The target is a LytTR-family two-component transcriptional regulator from Bacteroidota, possibly just one domain of it.

Target sequence: MIRTVIIDDEARSRETIREMIRLYCSNAEVVAEAEDVRSGISVIRAQKPDLVILDIKMPDGSGFDLLRQIMPVDFRVIFVTAFEEYAIKAFKFNAVDYITKPVDPIELQVAIDRVSKIIETGNINNQLQKMMDGFGKPAPQDNKKIILKTADTIHVLEFDDILRCESDRNYTVFILENGERIMVSKSIKEYETVLEENNFCRIHQSHIINLAHLRKFKKDELICVLKDNSEIPVAYRKRDDLLKVLRNL

Starting minibinder: SLYDKIKNFYEKLFKDKDSLEKLKNAKTADEVFKVMYDFQQKLKKEDPEVALTDDELDKGQDIGRQAVLKSPKDENGNISRGIIGAIEDVMASQ

Predicted complex (target, then binder):
Amino acid sequence: MIRTVIIDDEARSRETIREMIRLYCSNAEVVAEAEDVRSGISVIRAQKPDLVILDIKMPDGSGFDLLRQIMPVDFRVIFVTAFEEYAIKAFKFNAVDYITKPVDPIELQVAIDRVSKIIETGNINNQLQKMMDGFGKPAPQDNKKIILKTADTIHVLEFDDILRCESDRNYTVFILENGERIMVSKSIKEYETVLEENNFCRIHQSHIINLAHLRKFKKDELICVLKDNSEIPVAYRKRDDLLKVLRNL
Amino acid sequence: SLYDKIKNFYEKLFKDKDSLEKLKNAKTADEVFKVMYDFQQKLKKEDPEVALTDDELDKGQDIGRQAVLKSPKDENGNISRGIIGAIEDVMASQ
Repeated sequence: MIRTVIIDDEARSRETIREMIRLYCSNAEVVAEAEDVRSGISVIRAQKPDLVILDIKMPDGSGFDLLRQIMPVDFRVIFVTAFEEYAIKAFKFNAVDYITKPVDPIELQVAIDRVSKIIETGNINNQLQKMMDGFGKPAPQDNKKIILKTADTIHVLEFDDILRCESDRNYTVFILENGERIMVSKSIKEYETVLEENNFCRIHQSHIINLAHLRKFKKDELICVLKDNSEIPVAYRKRDDLLKVLRNL
Repeated sequence: SLYDKIKNFYEKLFKDKDSLEKLKNAKTADEVFKVMYDFQQKLKKEDPEVALTDDELDKGQDIGRQAVLKSPKDENGNISRGIIGAIEDVMASQ
């Protein structure tokens, strides 16, 4: 029986999640609820749950602030939130899943079953090691995927499916290996860190390229040629950093 | 405007004797950009109000790249109009 705490600032959201667990998740029970970071920490310490279902934005801080304050963590986390842009950061906290509102009962059931499998099949050594690593490092499986949300579609992509991205005013356009273009309403700077952690390089104020798809670098022209034959300009200020990265491949 | 800032940067670059001499001898975009980068570092120290940001310099260098790569070249690989004329032509087309 997975002992579960729900932490979300919206009463209707907590009620919905609680009822979905009651109706569809016979292997879990809700033992407490909280509406903010401070009360969430108090409830977790009092109840010592196996699972925390956690919203990201709350009146007194974020769900990530909660996790930083309560370390060491001896429970599993599922994020349930209206905010899609934090999925990458959630994986850095080794969350079991990241569910966007409105919550789909099938998606929640699958996430809770994954927690059950981790608890059932997890050796003490494996779970202890992941807990010790998870709050400073991303999980290996989560490092291979990025989530891009547009107005009507959630794109789940492997990093290797992405050739490059470029800035288009207030938007970022991701160019995929299959020729598809995905436009998101976030600046290229917001993606720089996560992409560079996954074998991309910011070579220009308007361009980040995937080094796995780099075909050649024309040094006299300061142009990177990718596997689709696209020619991407390199800023002079980025030239030496790019050459250093290419020496270490 | 960004183009006005870039135009002003190039006008000052063309009036700097050392930079102008190096530009006249430049054959590659890399060589042009080194001159522009060095001049920008000089401006940051001597006249920071006219210096470009890193992002603005990147866009200014895109104009220079276009001038070097897309301008007609003679049999020795030199830009037939000269690099200064090629840059001015690209800026006028903006």

All structures and outcomes here come from computational predictions of the binding interface rather than from measurements.

## Round 1

With methionine in place of the binder's Ala29 and glutamate in place of Asp30, the predicted hold on the target tightens. Both positions, in helix 3, keep their backbone hydrogen bonds to target Asp220. The longer Glu30 retains the salt bridge to target Arg239 and also reaches Leu222, though it nears Asp220's like charge. That reach may help, but neither mutation is tested alone. The pair becomes the baseline.

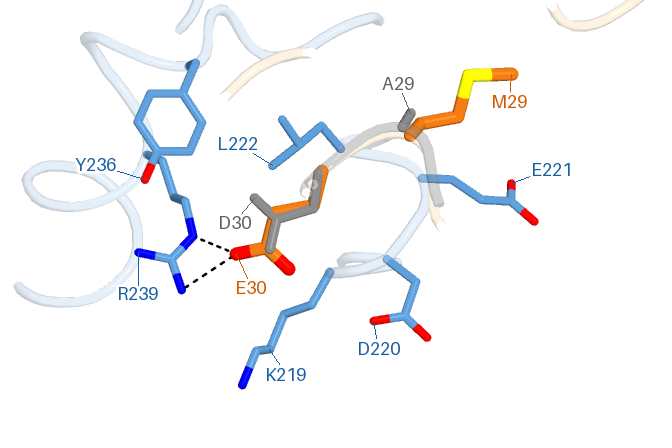
Binder Met29 and Glu30 near target Asp220, Leu222 and Arg239, with old side chains gray, new ones orange and target residues blue. Each close-up shows one of several predicted models, with close polar atoms joined by dashes; the text follows the consensus of the predictions, so the two can differ.

## Round 2

The modeled complex suggests that glutamate in place of Asp55, in binder helix 4, leaves binding about the same. The residue still touches target Gln205 but loses its salt bridge to Arg237, so that bridge appears dispensable. Asp55 stays.

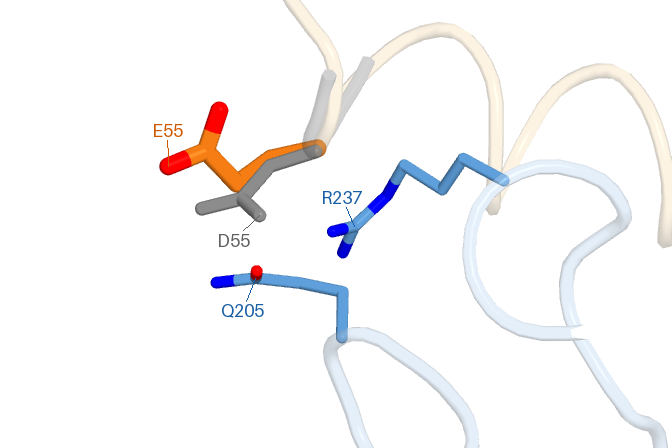
Glutamate in place of Asp55, with target Gln205 and Arg237.

## Round 3

Arginine in place of Glu30 seems to leave predicted affinity intact. The salt bridge switches from target Arg239 to Asp220, and the like-charge neighbor becomes Arg239. Between these opposite charges, either sign probably gains one partner while repelling the other. Glu30 stays.

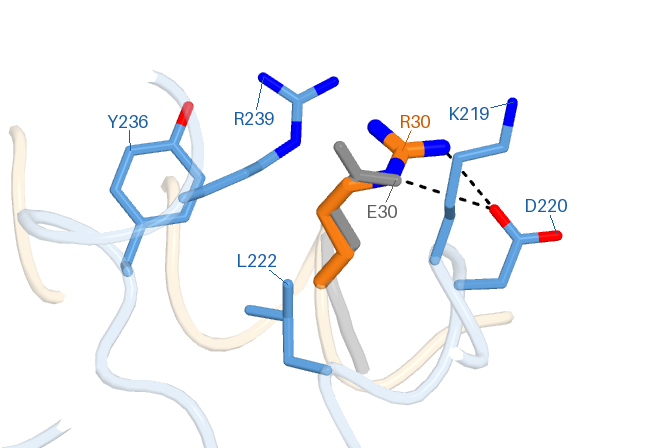
Arginine in place of Glu30, with target Asp220, Leu222 and Arg239.

## Round 4

The model says that tyrosine in place of Glu30, with tryptophan in place of Asp58, greatly weakens the interface. No reliable bound arrangement emerges. In the baseline, Asp58 hydrogen-bonds to the backbone of target Gln205 and pairs with Arg237, while Glu30 pairs with Arg239. Bulky neutral rings cannot form those salt bridges and may not fit, though the blame cannot be divided. Both are dropped.

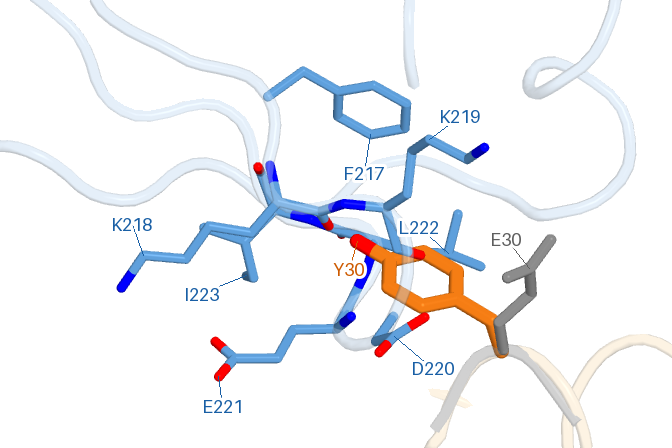
Tyrosine in place of Glu30 near target Asp220 and Leu222, with the variant overlaid on the baseline's pose.

## Round 5

Assuming the binder acquires asparagine in place of Arg65, the complex is expected to be less stable. From helix 4, arginine hydrogen-bonds to the backbone of target Glu221 and Leu222 and rests against Ile223. Asparagine makes no lasting contact, probably because it is too short. A new bond from binder Gln61 to the backbone of target Val234 does not make up the loss, and Arg65 stays.

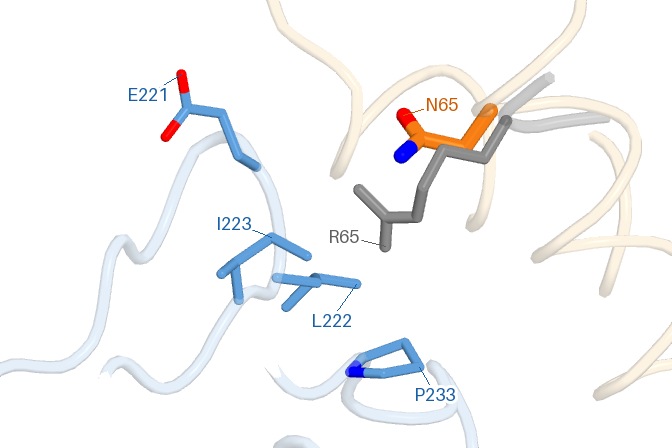
Asparagine in place of Arg65, with target Glu221, Leu222 and Ile223.

## Round 6

With aspartate in place of Glu30 and tyrosine in place of Gln61, the predicted hold loosens sharply. The model cannot place the binder with any certainty. Gln61, in helix 4, had hydrogen-bonded to the backbone of target Tyr236, where a ring may be too large. The starting design docks with Asp30, which casts suspicion on Tyr61 without isolating it. Neither is kept.

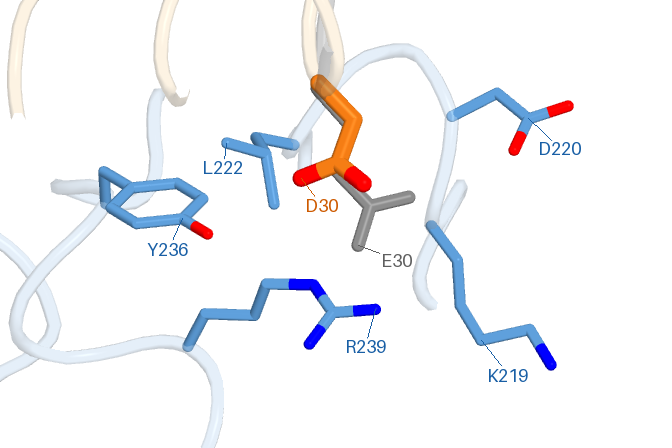
Aspartate in place of Glu30, with target Asp220, Leu222 and Arg239.

## Round 7

The modeled complex suggests that serine in place of both Asp55 and Gln61 loosens binding. Ser55 gains a hydrogen bond to target Gln205 and gives up the salt bridge to Arg237, which now pairs with binder Asp54. Ser61 loses the bond to target Tyr236. Since round 2 tolerates losing the bridge, shortening position 61 is the likelier cause. The baseline stands.

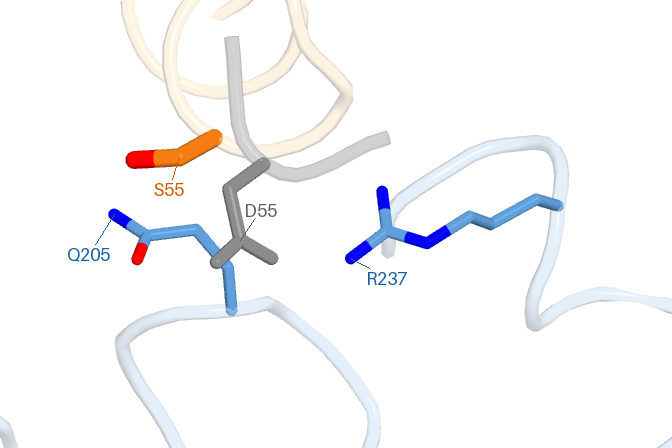
Serine in place of Asp55, with target Gln205 and Arg237.

## Round 8

Glutamate in place of Gln61 seems to enhance predicted affinity. Both residues hydrogen-bond to the backbone of target Tyr236, so the contacts alone do not explain the gain. A carboxylate may accept that bond more strongly, or suit a region that includes target Arg237 and Arg239. Glu61 joins the baseline.

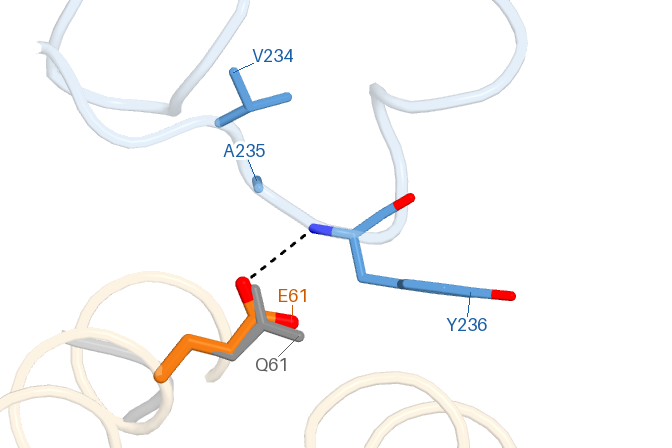
Glutamate in place of Gln61, with target Val234, Ala235 and Tyr236.

## Round 9

The model says that alanine in place of Met29, leucine in place of Phe33 and glutamate in place of Asp55 together strengthen the interface. Ala29 keeps methionine's contacts, Leu33 meets target Leu222 and Tyr236 as phenylalanine did, and Glu55 again loses the bridge to Arg237.

New contacts appear along helix 4: binder Lys59 hydrogen-bonds to target Ser206, Glu61 leans against target Tyr236, and Arg65 against target Pro233. Smaller side chains on helix 3 may let the binder settle closer, but no single mutation can be credited. All three carry forward.

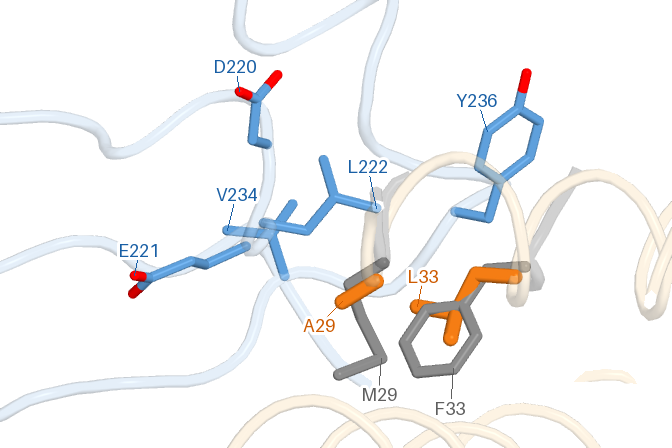
Leucine in place of Phe33 and alanine in place of Met29, with target Asp220, Glu221, Leu222 and Tyr236.

## Round 10

Assuming the binder acquires glycine in place of Ala29, aspartate in place of Glu30 and glutamate in place of Arg65, the complex is expected to be far less stable. No dependable binding mode is found. Glutamate cannot donate arginine's hydrogen bonds to the target backbone and may repel target Glu221, while glycine could destabilize helix 3. Their shares are unknown, and all three mutations are dropped.

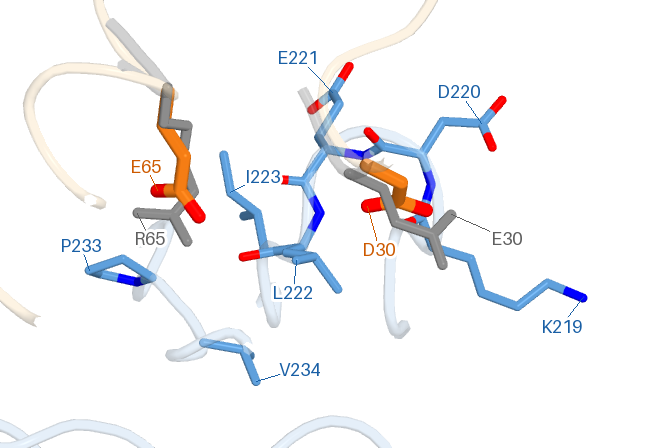
Glutamate in place of Arg65 and aspartate in place of Glu30 near target Asp220, Glu221 and Leu222, with the variant overlaid on the baseline's pose.

## Round 11

With methionine in place of Leu33, the predicted hold is essentially unchanged. Both nestle against target Leu222 and Tyr236, suggesting that this nonpolar patch accepts more than one hydrophobic shape. Leu33 stays.

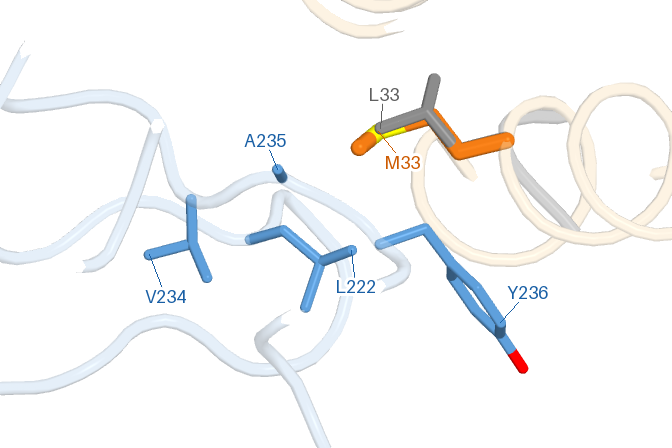
Methionine in place of Leu33, with target Leu222 and Tyr236.

## Round 12

The modeled complex suggests that asparagine in place of both Tyr37 and Asp54, with glutamate in place of Asp62, greatly loosens binding. On helix 3, Asn37 still touches target Tyr236 but no longer reaches Arg237. On helix 4, Asn54 remains beside Arg237 without a complementary charge, and Glu62 trades a hydrogen bond to target His204 for contact with Pro233. Binder Lys59 also loses its bond to target Ser206. Several of these losses may add up, and nothing is kept.

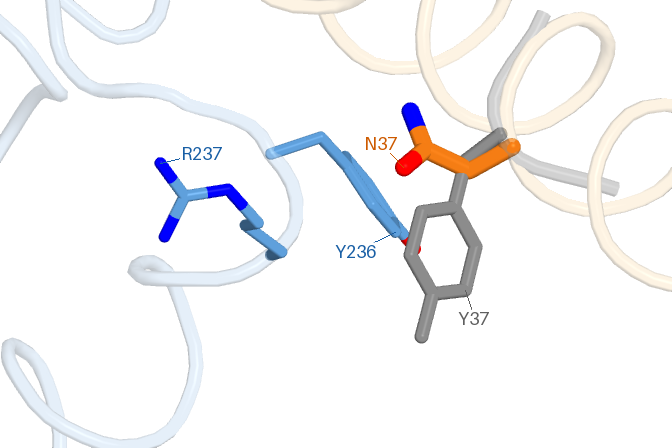
Asparagine in place of Tyr37, with target Tyr236 and Arg237.

## Round 13

Aspartate in place of Glu55 seems to leave predicted affinity intact. Either acid simply touches target Gln205, and the earlier bridge to Arg237 does not return. Glu55 stays.

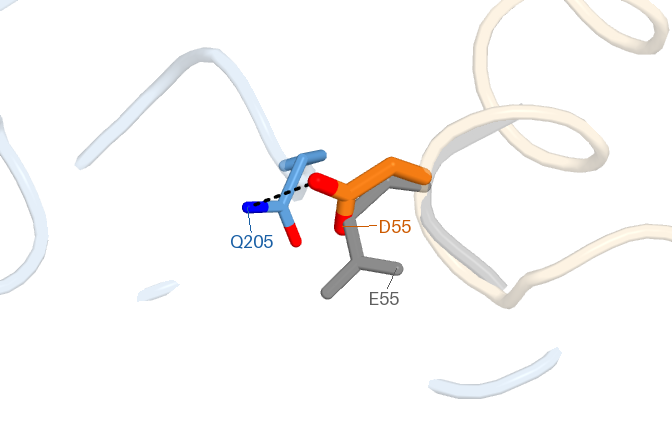
Aspartate in place of Glu55, with target Gln205.

## Round 14

The model says that arginine in place of Glu55 leaves the interface about as strong. Contact with target Gln205 survives the charge reversal, while binder Lys59 loses its bond to target Ser206. Neither that bond nor the charge at position 55 appears decisive. The baseline stands.

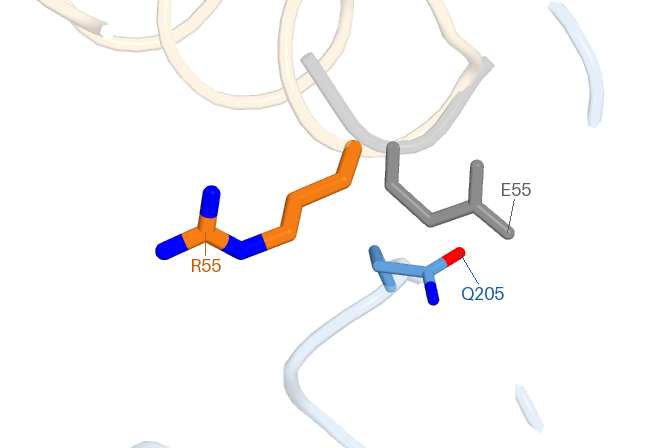
Arginine in place of Glu55, with target Gln205.

## Round 15

Assuming the binder acquires tryptophan in place of Arg65 and arginine in place of Leu69, the complex is expected to be less stable. Trp65 still lies against target Ile223 and Pro233 and bonds to the backbone of Glu221, but loses the bonds to Leu222 and Val234. Arg69, also in helix 4, swaps contact with target Glu221 for a salt bridge to Glu231, and binder Asp58 gains contacts with target His204 and Arg237. These gains apparently cannot replace arginine's hydrogen bonding, though position 69 may contribute to the loss. Both are dropped.

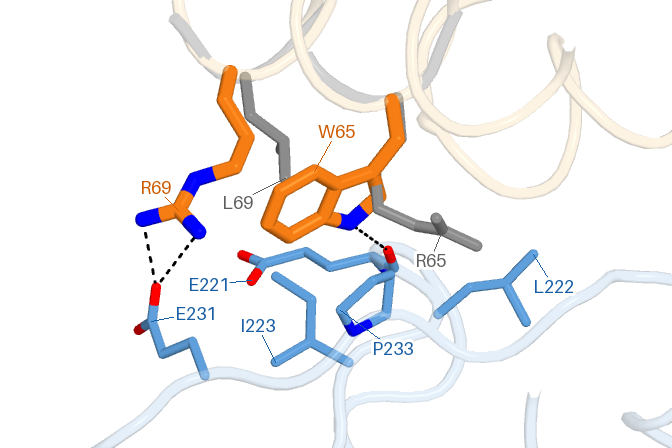
Tryptophan in place of Arg65 and arginine in place of Leu69 near target Glu221, Ile223, Glu231 and Pro233, with the baseline binder overlaid on the new pose.

## What the predictions favor

The best design comes from round 9. It differs from the start at Glu30, Leu33, Glu55 and Glu61, and is predicted to bind far better, with a confidently modeled interface.

Final minibinder: SLYDKIKNFYEKLFKDKDSLEKLKNAKTAEEVLKVMYDFQQKLKKEDPEVALTDEELDKGEDIGRQAVLKSPKDENGNISRGIIGAIEDVMASQ

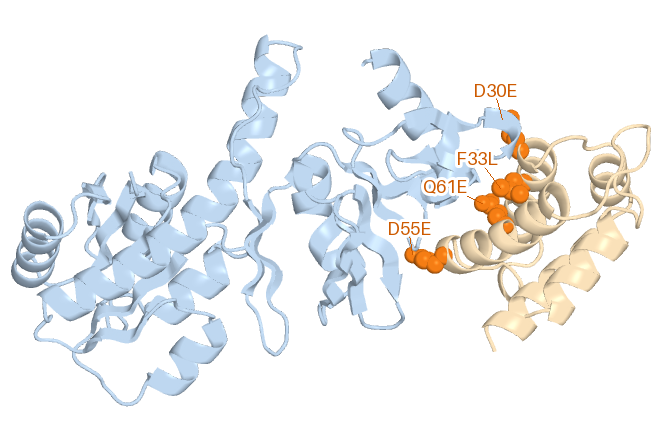
The final complex, with the target pale blue, the binder pale orange and side chains that differ from the start as orange spheres.

The predictions favor a binder whose helix 4 hydrogen-bonds to the target's backbone. The clearest preferences, each supported by a single mutation, are arginine at 65, reaching target Glu221, Leu222 and Val234, and glutamate at 61, reaching target Tyr236.

Helix 3 contributes backbone bonds from positions 29 and 30 to target Asp220. A long charged residue of either sign suits position 30, and leucine or methionine suits position 33, against target Leu222 and Tyr236. Position 55 accepts either charge.

Binder Tyr37, Asp54, Asp58 and Asp62, which surround target Arg237 and His204, are best retained, although they are only changed in combinations. Avoid shortening position 65. On weaker, combined evidence, also avoid an acid at 65, serine at 61, and bulky aromatics at 30, 58, 61 or 65.